# Fitting a two-helix minibinder to a VapC toxin

The surface covered by this binder is a largely helical, nonpolar patch, bordered by loops and charged side chains. It belongs to a type II toxin-antitoxin system VapC family toxin from a Candidatus Diapherotrites archaeon. All structures and binding outcomes here are computer predictions, not measurements.

Target: MTCLESDFLIALMHKDAEAVQKFLNLEKGSLPLCITPITAAELFHGAFKSKNPSELEKVESVLSALGFLYFDFLSAKYCGSIMAFLDKAGHIGDLDTLTGAICARYGETLVTKNIKHFSKIKNLKIETW

Starting binder, 63 residues: MASAVEEALEAARQLLRRYLDAVERRNDGKRDDDDRAAANVLDAIIIILYARLLLRYERAQQQ

Predicted structure:
Amino acid sequence: MTCLESDFLIALMHKDAEAVQKFLNLEKGSLPLCITPITAAELFHGAFKSKNPSELEKVESVLSALGFLYFDFLSAKYCGSIMAFLDKAGHIGDLDTLTGAICARYGETLVTKNIKHFSKIKNLKIETW
Amino acid sequence: MASAVEEALEAARQLLRRYLDAVERRNDGKRDDDDRAAANVLDAIIIILYARLLLRYERAQQQ
């Protein structure tokens, strides 16, 4: 599968031309598009913060059509290993660490512009937008 | 039917393509987001996502 990071989804929902072009390229592929629970929580946070029922409805519609990478027991072990490595290599923030750890645990490519942070996670495939 | 879903998928793709073409033709890149294609961009994205999901689900059910 291909995992969509929140920066990409936010840009896409705002009609950013680079994000729309990337989406057209991704959706033509046969691979399912998916998200992490962290990405979902970030999108819902924005929608509830807006206090706009229309925004919440749009977020729900987009996220419900995407695959969902659950945070399982192995994800937790993987995340702990990555966090221990980043204690030496430089922290990237807890939410980014969790997102990257889930994608790496499932072996999925992460679509994001934040290459600087996510490139610090070993065995994580990254595709920019 | 699968044919109808595929037609909706292609129509939504073309709407997004027209949006990108309109943005490129303006050259300034942000003259006006209110044109007809821009107003429907998110709906087209949602249509594409659900059409892909339905087509994949239908393939899995037939195996």
């Amino acid at each position: 599968m291909t995992c969509l990071e929140s920066d990409f989804l936010i840009a896409l929902m705002h009609k950013d031309a680079e994000a729309v072009q990337k989406f057209l390229n991704l959706e033509k592929g046969s691979l399912p598009l998916c998200i992490t629970p962290i990405t979902a929580a970030e999108l819902f946070h924005g929608a509830f913060k807006s206090k706009n029922p229309s925004e919440l409805e749009k977020v729900e519609s987009v996220l419900s059509a995407l695959g969902f990478l659950y945070f399982d027991f192995l994800s937790a072990k993987y995340c702990g290993s990555i966090m221990a490595f980043l204690d030496k290599a430089g922290h990237i923030g807890d939410l980014d660490t969790l997102t990257g750890a889930i994608c790496a645990r499932y072996g999925e490519t992460l679509v994001t512009k934040n290459i600087k942070h996510f490139s610090k996670i070993k065995n994580l495939k990254i595709e920019t937008w | 039917m699968a044919s109808a879903v595929e037609e909706a998928l292609e129509a939504a793709r073309q709407l997004l393509r027209r949006y990108l073409d309109a943005v490129e033709r303006r050259n300034d890149g942000k003259r006006d987001d209110d044109d007809r294609a821009a107003a429907n961009v998110l709906d087209a994205i949602i249509i594409i996502l659900y059409a892909r999901l339905l087509l994949r689900y239908e393939r899995a059910q037939q195996q």

Each round modifies the parent sequence, meaning the best design so far, and is compared with it. Replacements are always in the binder, and the residues they contact are the target's.

## Along the two helices

Problem: Round 1 is Tyr50Glu + Ala60Arg. Tyr50 hydrogen-bonds to the Ser61 backbone and rests on Ala65; Ala60 has no stable contact. Which way does binding move?

Solution: Predicted binding holds level, so the parent sequence stays. Glu50 only grazes Ala65 and Arg60 makes no lasting contact, suggesting the tyrosine is dispensable.

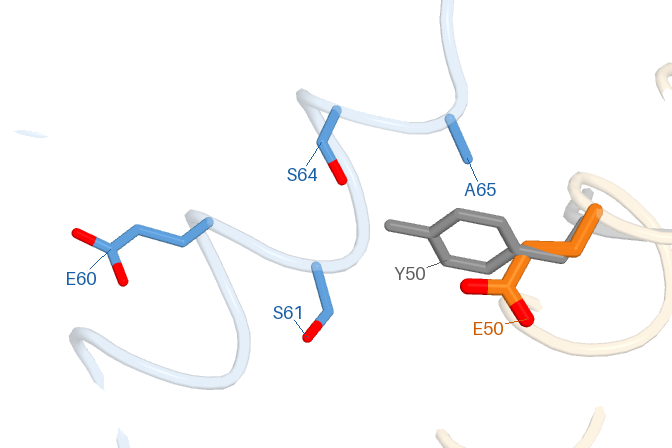
Tyr50Glu near target Ser61 and Ala65, with the old side chain gray, the new one orange and target residues blue. Each close-up shows one of several predicted models, with close polar atoms joined by dashes; a bond that most other predictions lack is treated as absent in the text.

Problem: Round 2 is Leu20Asp + Leu42Glu + Ile45Met + Tyr50Leu, including Tyr50 again. Leu20 touches Ala17, Val20 and Gln21; Leu42, Met13 and Lys58; Ile45, Leu12 and Phe23. Help, hindrance or neither?

Solution: A large predicted hindrance. No reliable complex forms, perhaps because burying acids against nonpolar surface costs them their water.

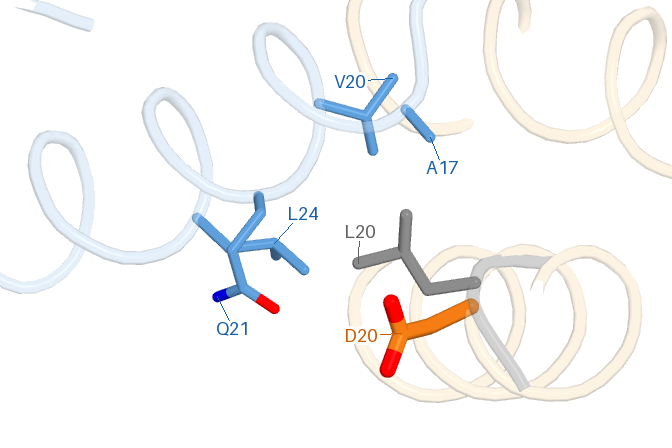
Leu20Asp, overlaid on the parent's pose, near target Ala17, Val20 and Gln21.

Problem: Round 3 is Leu16Phe + Leu49Ile. Leu16 lies against Val20, Phe23 and Leu24; Leu49 against Phe23, Ala65 and Leu66. Should this help engagement?

Solution: No, it is expected to hinder greatly, leaving the binder's placement uncertain. Both replacements are nonpolar, so shape probably matters here.

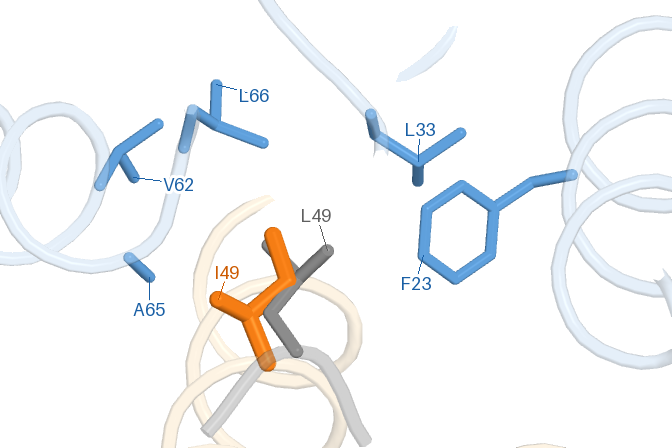
Leu49Ile near target Phe23, Ala65 and Leu66.

Problem: Round 4 is Leu16Trp + Ala39Glu + Leu42Asp + Arg52Phe. Both leucines pack as described, and Ala39 grazes Lys15. Arg52 leans on Glu27 and hydrogen-bonds to the backbones of Glu27, Gly29 and Leu31. Does binding rise or fall?

Solution: Predicted binding falls steeply, with no dependable docking. Phenylalanine cannot donate those hydrogen bonds, though added bulk or charge could also be responsible.

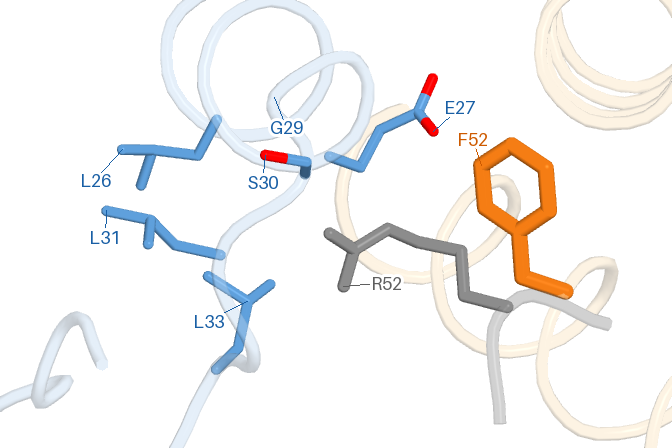
Arg52Phe, overlaid on the parent's pose, near target Glu27, Gly29 and Leu31.

Problem: Round 5 is Ala39Val + Leu42Ile, at the positions beside Lys15 and against Met13 and Lys58. What is your verdict?

Solution: Neither help nor hindrance is predicted. Val39 still grazes Lys15, while Ile42 keeps both partners and adds Lys15. A similarly sized hydrocarbon apparently serves at 42.

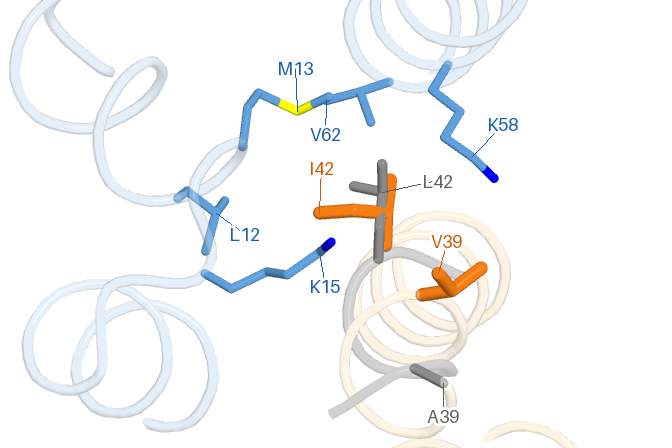
Leu42Ile + Ala39Val near target Met13, Lys15 and Lys58.

Problem: Round 6 is Ile46Val + Leu53Asp. Ile46 contacts Ser61 and Val62; Leu53 contacts Ala65. Would you expect better engagement?

Solution: No, modelled engagement seems unaffected. Val46 keeps both contacts and Asp53 just brushes Ala65, suggesting a tolerant edge.

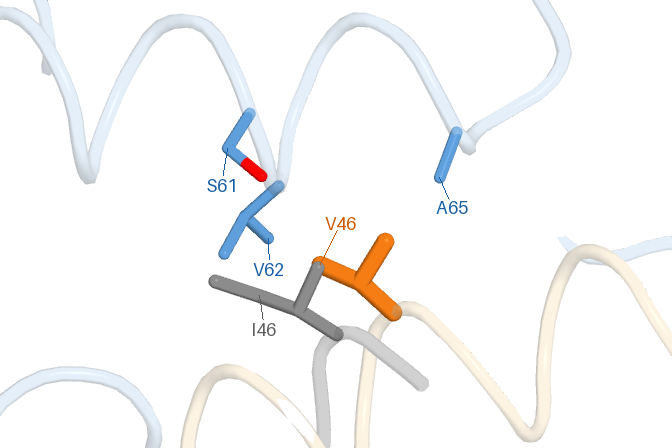
Ile46Val near target Ser61 and Val62.

## Around the target's Phe23 and Glu27

Problem: Round 7 is Leu20Pro + Ile45Phe + Leu49Trp + Arg52Trp. Leu20 covers Val20, Ile45 and Leu49 share Phe23, and Arg52 holds the backbone around Gly29. In which direction does binding go?

Solution: Sharply downward in the prediction, which finds no convincing arrangement. Proline can disrupt a helix, and three aromatics may crowd the interface.

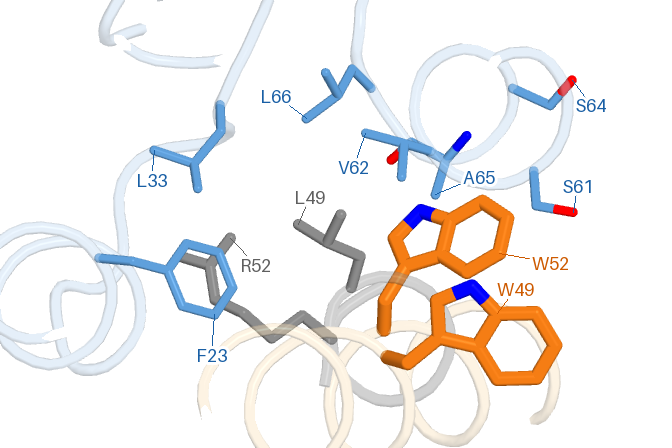
Arg52Trp + Leu49Trp, overlaid on the parent's pose, near target Phe23, Ala65 and Leu66.

Problem: Round 8 is Leu16Arg + Arg17Pro + Ala38Leu + Leu42Ala. Leu16 touches Phe23 and Leu42 touches Met13; Arg17 hydrogen-bonds to Gln21, and Ala38's backbone to Lys15. Help or hindrance?

Solution: A severe computed hindrance, with no settled binding position. Buried charge, a helical proline and lost packing are all plausible causes.

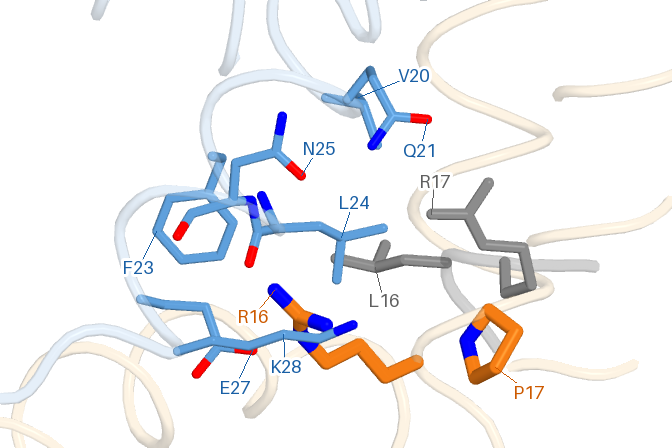
Leu16Arg + Arg17Pro, overlaid on the parent's pose, near target Val20, Gln21 and Phe23.

Problem: Round 9 is Arg13Ala + Ala38Asn + Tyr50Met + Arg52Phe. Arg13 rests on Leu24 and forms a salt bridge with Glu27; the others hydrogen-bond at Lys15, Ser61 and around Gly29, respectively. Should this aid engagement?

Solution: No, predicted engagement suffers badly, and docking becomes unreliable. Removing both arginines beside Glu27 may leave that region unanchored.

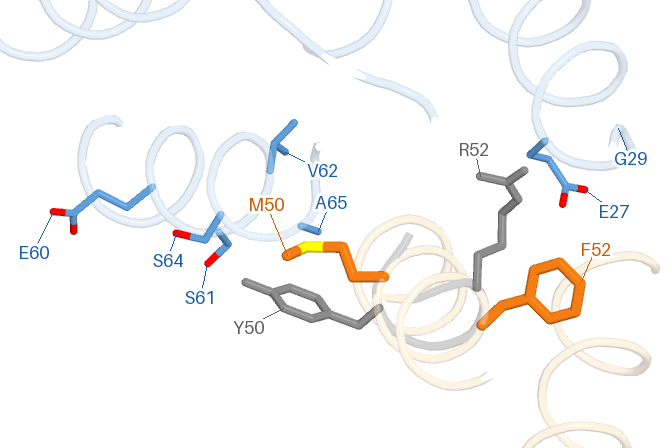
Arg52Phe + Tyr50Met, overlaid on the parent's pose, near target Glu27, Gly29 and Ser61.

Problem: Round 10 is Leu16Val + Ala38Glu + Ile45Tyr + Ile48Trp. Ala38 meets Lys15, the other three surround Phe23, and Ile48 also touches Glu27. How does binding shift?

Solution: Far downward, as computed, with no trustworthy complex. Two large rings may not fit beside Phe23.

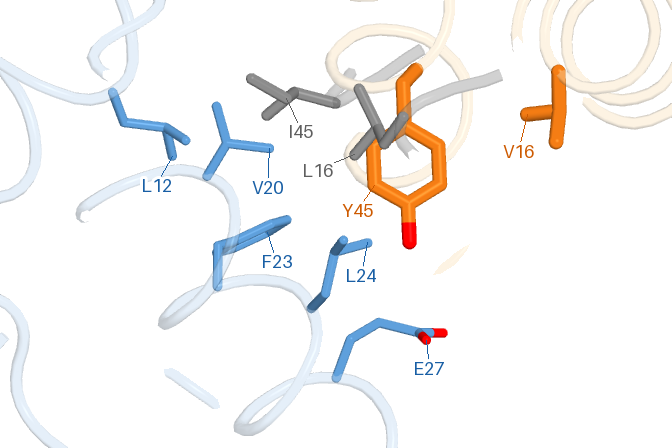
Ile45Tyr + Leu16Val near target Leu12, Val20 and Phe23.

Problem: Round 11 is Leu16Phe + Ile45Leu + Arg52Gln + Arg56Lys. The first two flank Phe23, Arg52 binds the backbone around Gly29, and Arg56 lies on Pro32. Your verdict?

Solution: A major predicted hindrance, leaving the pose unresolved. Altered packing or the shorter, uncharged glutamine could explain it.

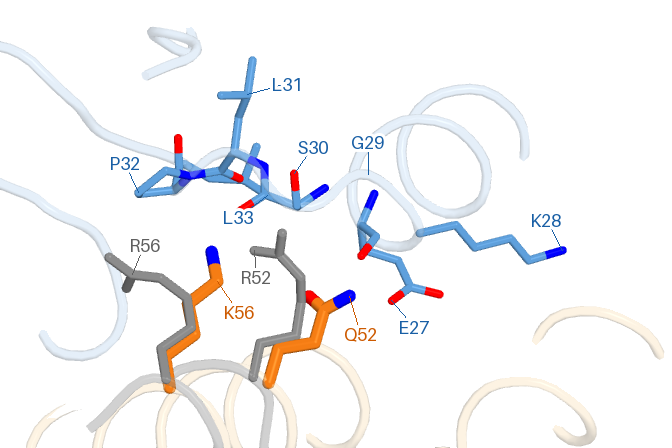
Arg52Gln + Arg56Lys, overlaid on the parent's pose, near target Glu27, Gly29 and Pro32.

Problem: Round 12 is Ile48Phe + Arg52Val. Both original residues touch Glu27, and Ile48 also meets Phe23. Will this help the binder engage?

Solution: No, it should hinder heavily: the prediction cannot place the binder securely. Valine offers no side-chain hydrogen bonds, and phenylalanine may be too bulky.

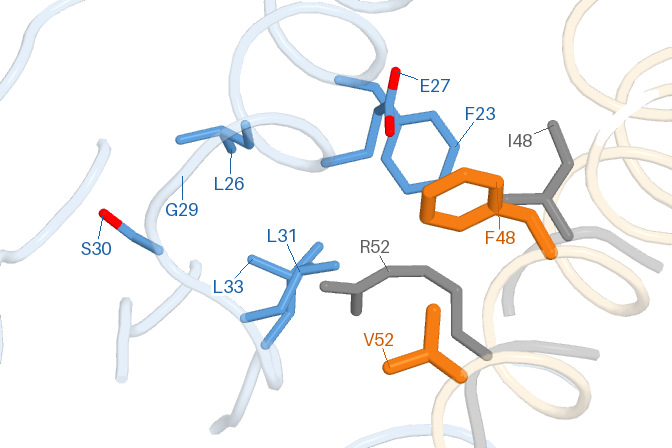
Arg52Val + Ile48Phe near target Phe23, Glu27 and Gly29.

Problem: Round 13 is Leu49Phe + Arg56Ile. Leu49 contacts Phe23, Ala65 and Leu66; Arg56 contacts Pro32. Does binding go up or down?

Solution: Predicted binding deteriorates. Yet Phe49 keeps its partners and adds Leu4, Leu12 and Val62, while Ile56 retains Pro32. The contacts do not explain the decline.

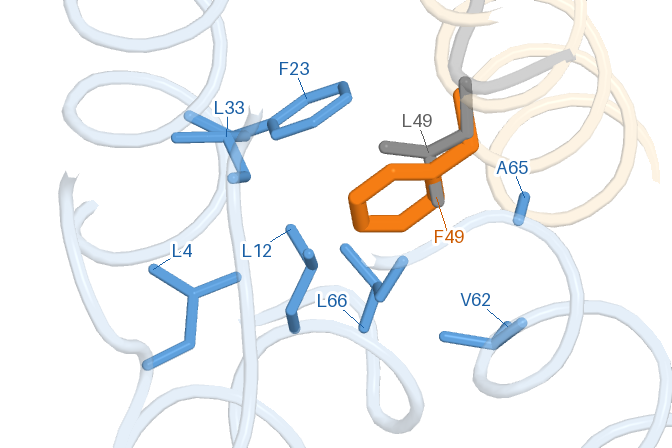
Leu49Phe near target Leu4, Leu12, Phe23 and Val62.

## The polar rim

Problem: Round 14 is Arg17Tyr + Tyr19Ala. Arg17 hydrogen-bonds to Gln21. Tyr19 lies against Lys15 and Val20 and hydrogen-bonds to the Lys15 backbone. Help, hindrance or neither?

Solution: A large hindrance is predicted. Tyr17 trades Gln21 for Leu24 packing and a hydrogen bond to Lys28, while Ala19 has no lasting contact. The new interactions apparently cannot repay those lost.

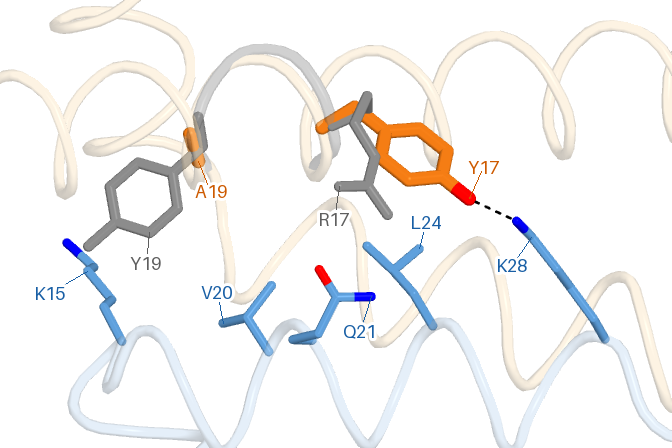
Arg17Tyr + Tyr19Ala near target Lys15, Gln21, Leu24 and Lys28.

Problem: Round 15 is Arg26Tyr + Arg52Ala. Arg26 has no stable contact; Arg52 hydrogen-bonds to the Glu27, Gly29 and Leu31 backbones. Would you expect this to help?

Solution: No, it is expected to hinder severely, with no credible docking. Losing those bonds is a plausible cause, though an indirect effect of Tyr26 is not excluded.

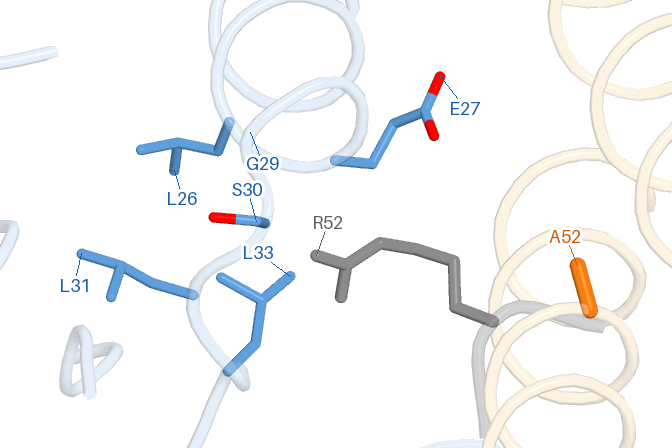
Arg52Ala, overlaid on the parent's pose, near target Glu27, Gly29 and Leu31.

Problem: Round 16 is Arg52Lys + Leu53Arg. Arg52 holds that same stretch of backbone, and Leu53 rests on Ala65. Which way does binding move?

Solution: Predicted binding improves, and this becomes the parent sequence. Lys52 keeps the Glu27 and Gly29 backbone bonds, and Arg53 hydrogen-bonds to the Ala65 backbone. Long, positive side chains probably suit exposed carbonyls, but neither replacement can be credited alone.

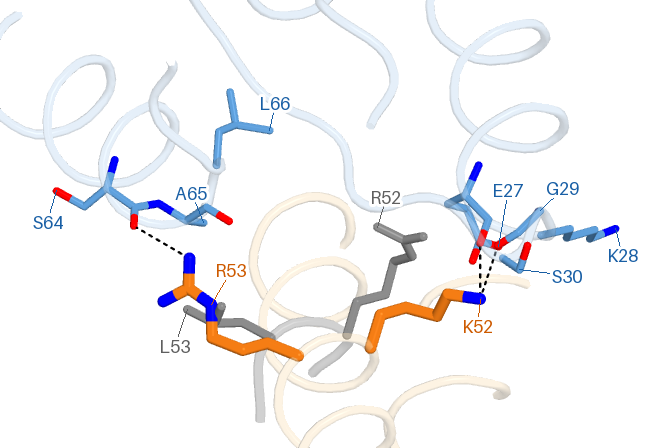
Arg52Lys + Leu53Arg near target Glu27, Gly29 and Ala65.

Problem: Round 17 is Asn27Arg + Asp28Arg + Ile46Thr + Tyr50Arg. The first two have no stable contacts; Ile46 touches Ser61 and Val62, and Tyr50 now touches only Ala65. Your verdict?

Solution: A predicted help, and all four are carried forward. Arg27 grazes Ala17, Arg28 stays clear, Thr46 brushes Ser61 and Val62, and Arg50 skims Ser61, Ser64 and Ala65. Such light contacts do not explain the gain.

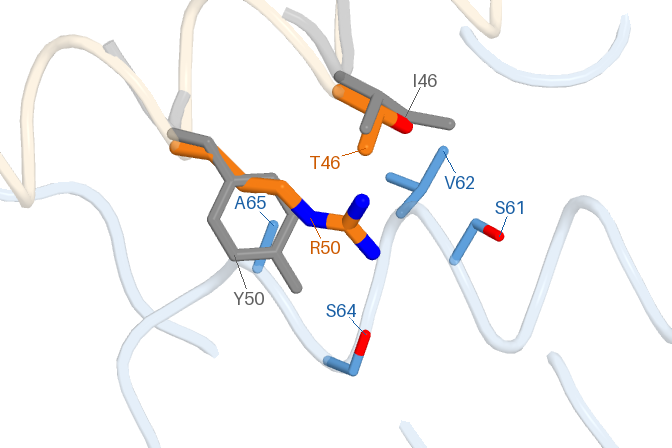
Ile46Thr + Tyr50Arg near target Ser61, Val62, Ser64 and Ala65.

## The nonpolar centre

Problem: Round 18 is Leu9Ile + Leu20Ala + Leu42Met + Ile45Val. Leu9 grazes Glu27; Leu20 covers Ala17, Val20 and Gln21; Leu42 meets Met13 and Lys58; Ile45 meets Leu12 and Phe23. Should engagement benefit?

Solution: No, modelled engagement weakens. Ile9 loses contact, Ala20 keeps only Gln21, Met42 touches Leu12, Met13 and Val62, and Val45 retains its partners. Arg17 loses its Gln21 bond. Thinner packing may outweigh new polar interactions from binder residues 50, 52 and 53.

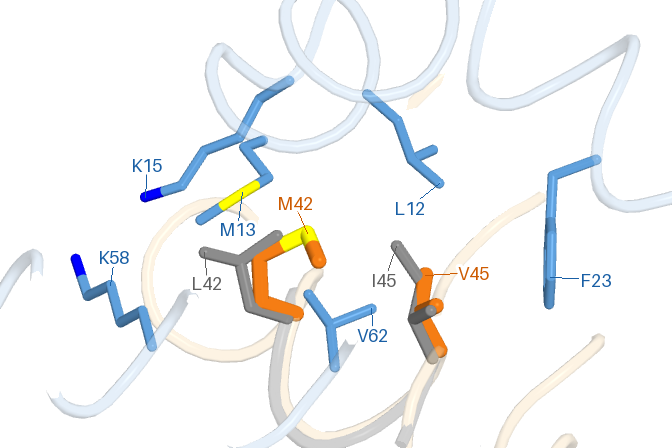
Leu42Met + Ile45Val near target Leu12, Met13, Phe23 and Val62.

Problem: Round 19 is Leu16Val + Ile45Thr + Thr46Tyr + Arg56Val. Leu16 covers Val20, Phe23 and Leu24; Ile45, Leu12 and Phe23. Thr46 brushes Ser61 and Val62, and Arg56 rests on Pro32. Does binding rise or fall?

Solution: Predicted binding falls. Val16 keeps only Leu24, Thr45 only Phe23, and Val56 loses Pro32. Tyr46 packs against Ser61 and Val62, but the shorter side chains probably leave gaps.

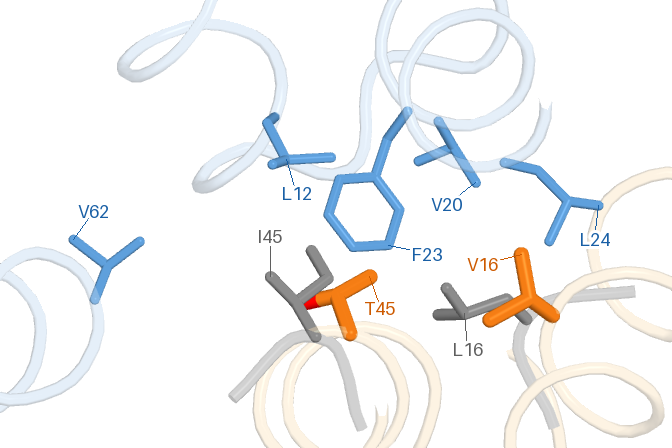
Leu16Val + Ile45Thr near target Leu12, Val20, Phe23 and Leu24.

## What this target wants

The best design comes from round 17 and is predicted to bind better than the start, with a confidently modelled interface. It carries Asn27Arg + Asp28Arg + Ile46Thr + Tyr50Arg + Arg52Lys + Leu53Arg.

Final binder: MASAVEEALEAARQLLRRYLDAVERRRRGKRDDDDRAAANVLDAITIILRAKRLLRYERAQQQ

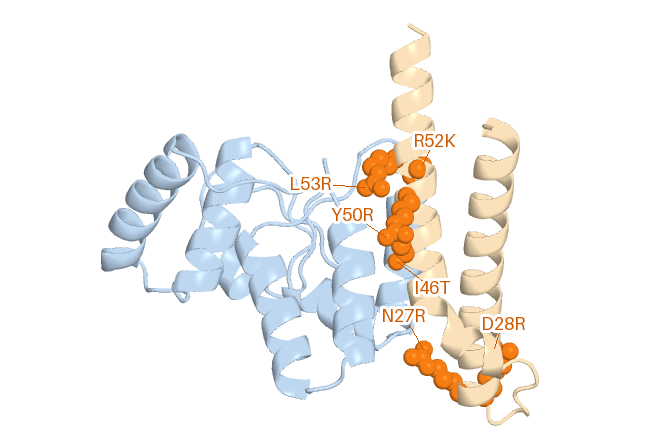
The whole final complex, with the target pale blue, the binder pale orange and side chains that differ from the start as orange spheres.

The predictions favor a medium-sized aliphatic centre: binder Leu16, Ile45, Ile48 and Leu49 around the target's Phe23, Leu20 over Val20, and leucine or isoleucine at 42 against Met13.

Around it, they favor keeping binder Arg13 paired with the target's Glu27, Arg17 at Gln21, Arg56 on Pro32, and Tyr19, Ala38 and Val41 around Lys15. Position 52 appears to need a long, positive hydrogen-bond donor, lysine or arginine, for the target backbone at Glu27 and Gly29. Binder positions 46, 50 and 53 accept polar residues.

The predictions discourage aromatics, charges or shortened side chains in the centre, prolines within the helices, and uncharged residues at 52. Every round combines replacements, so these preferences are inferred from groups of changes.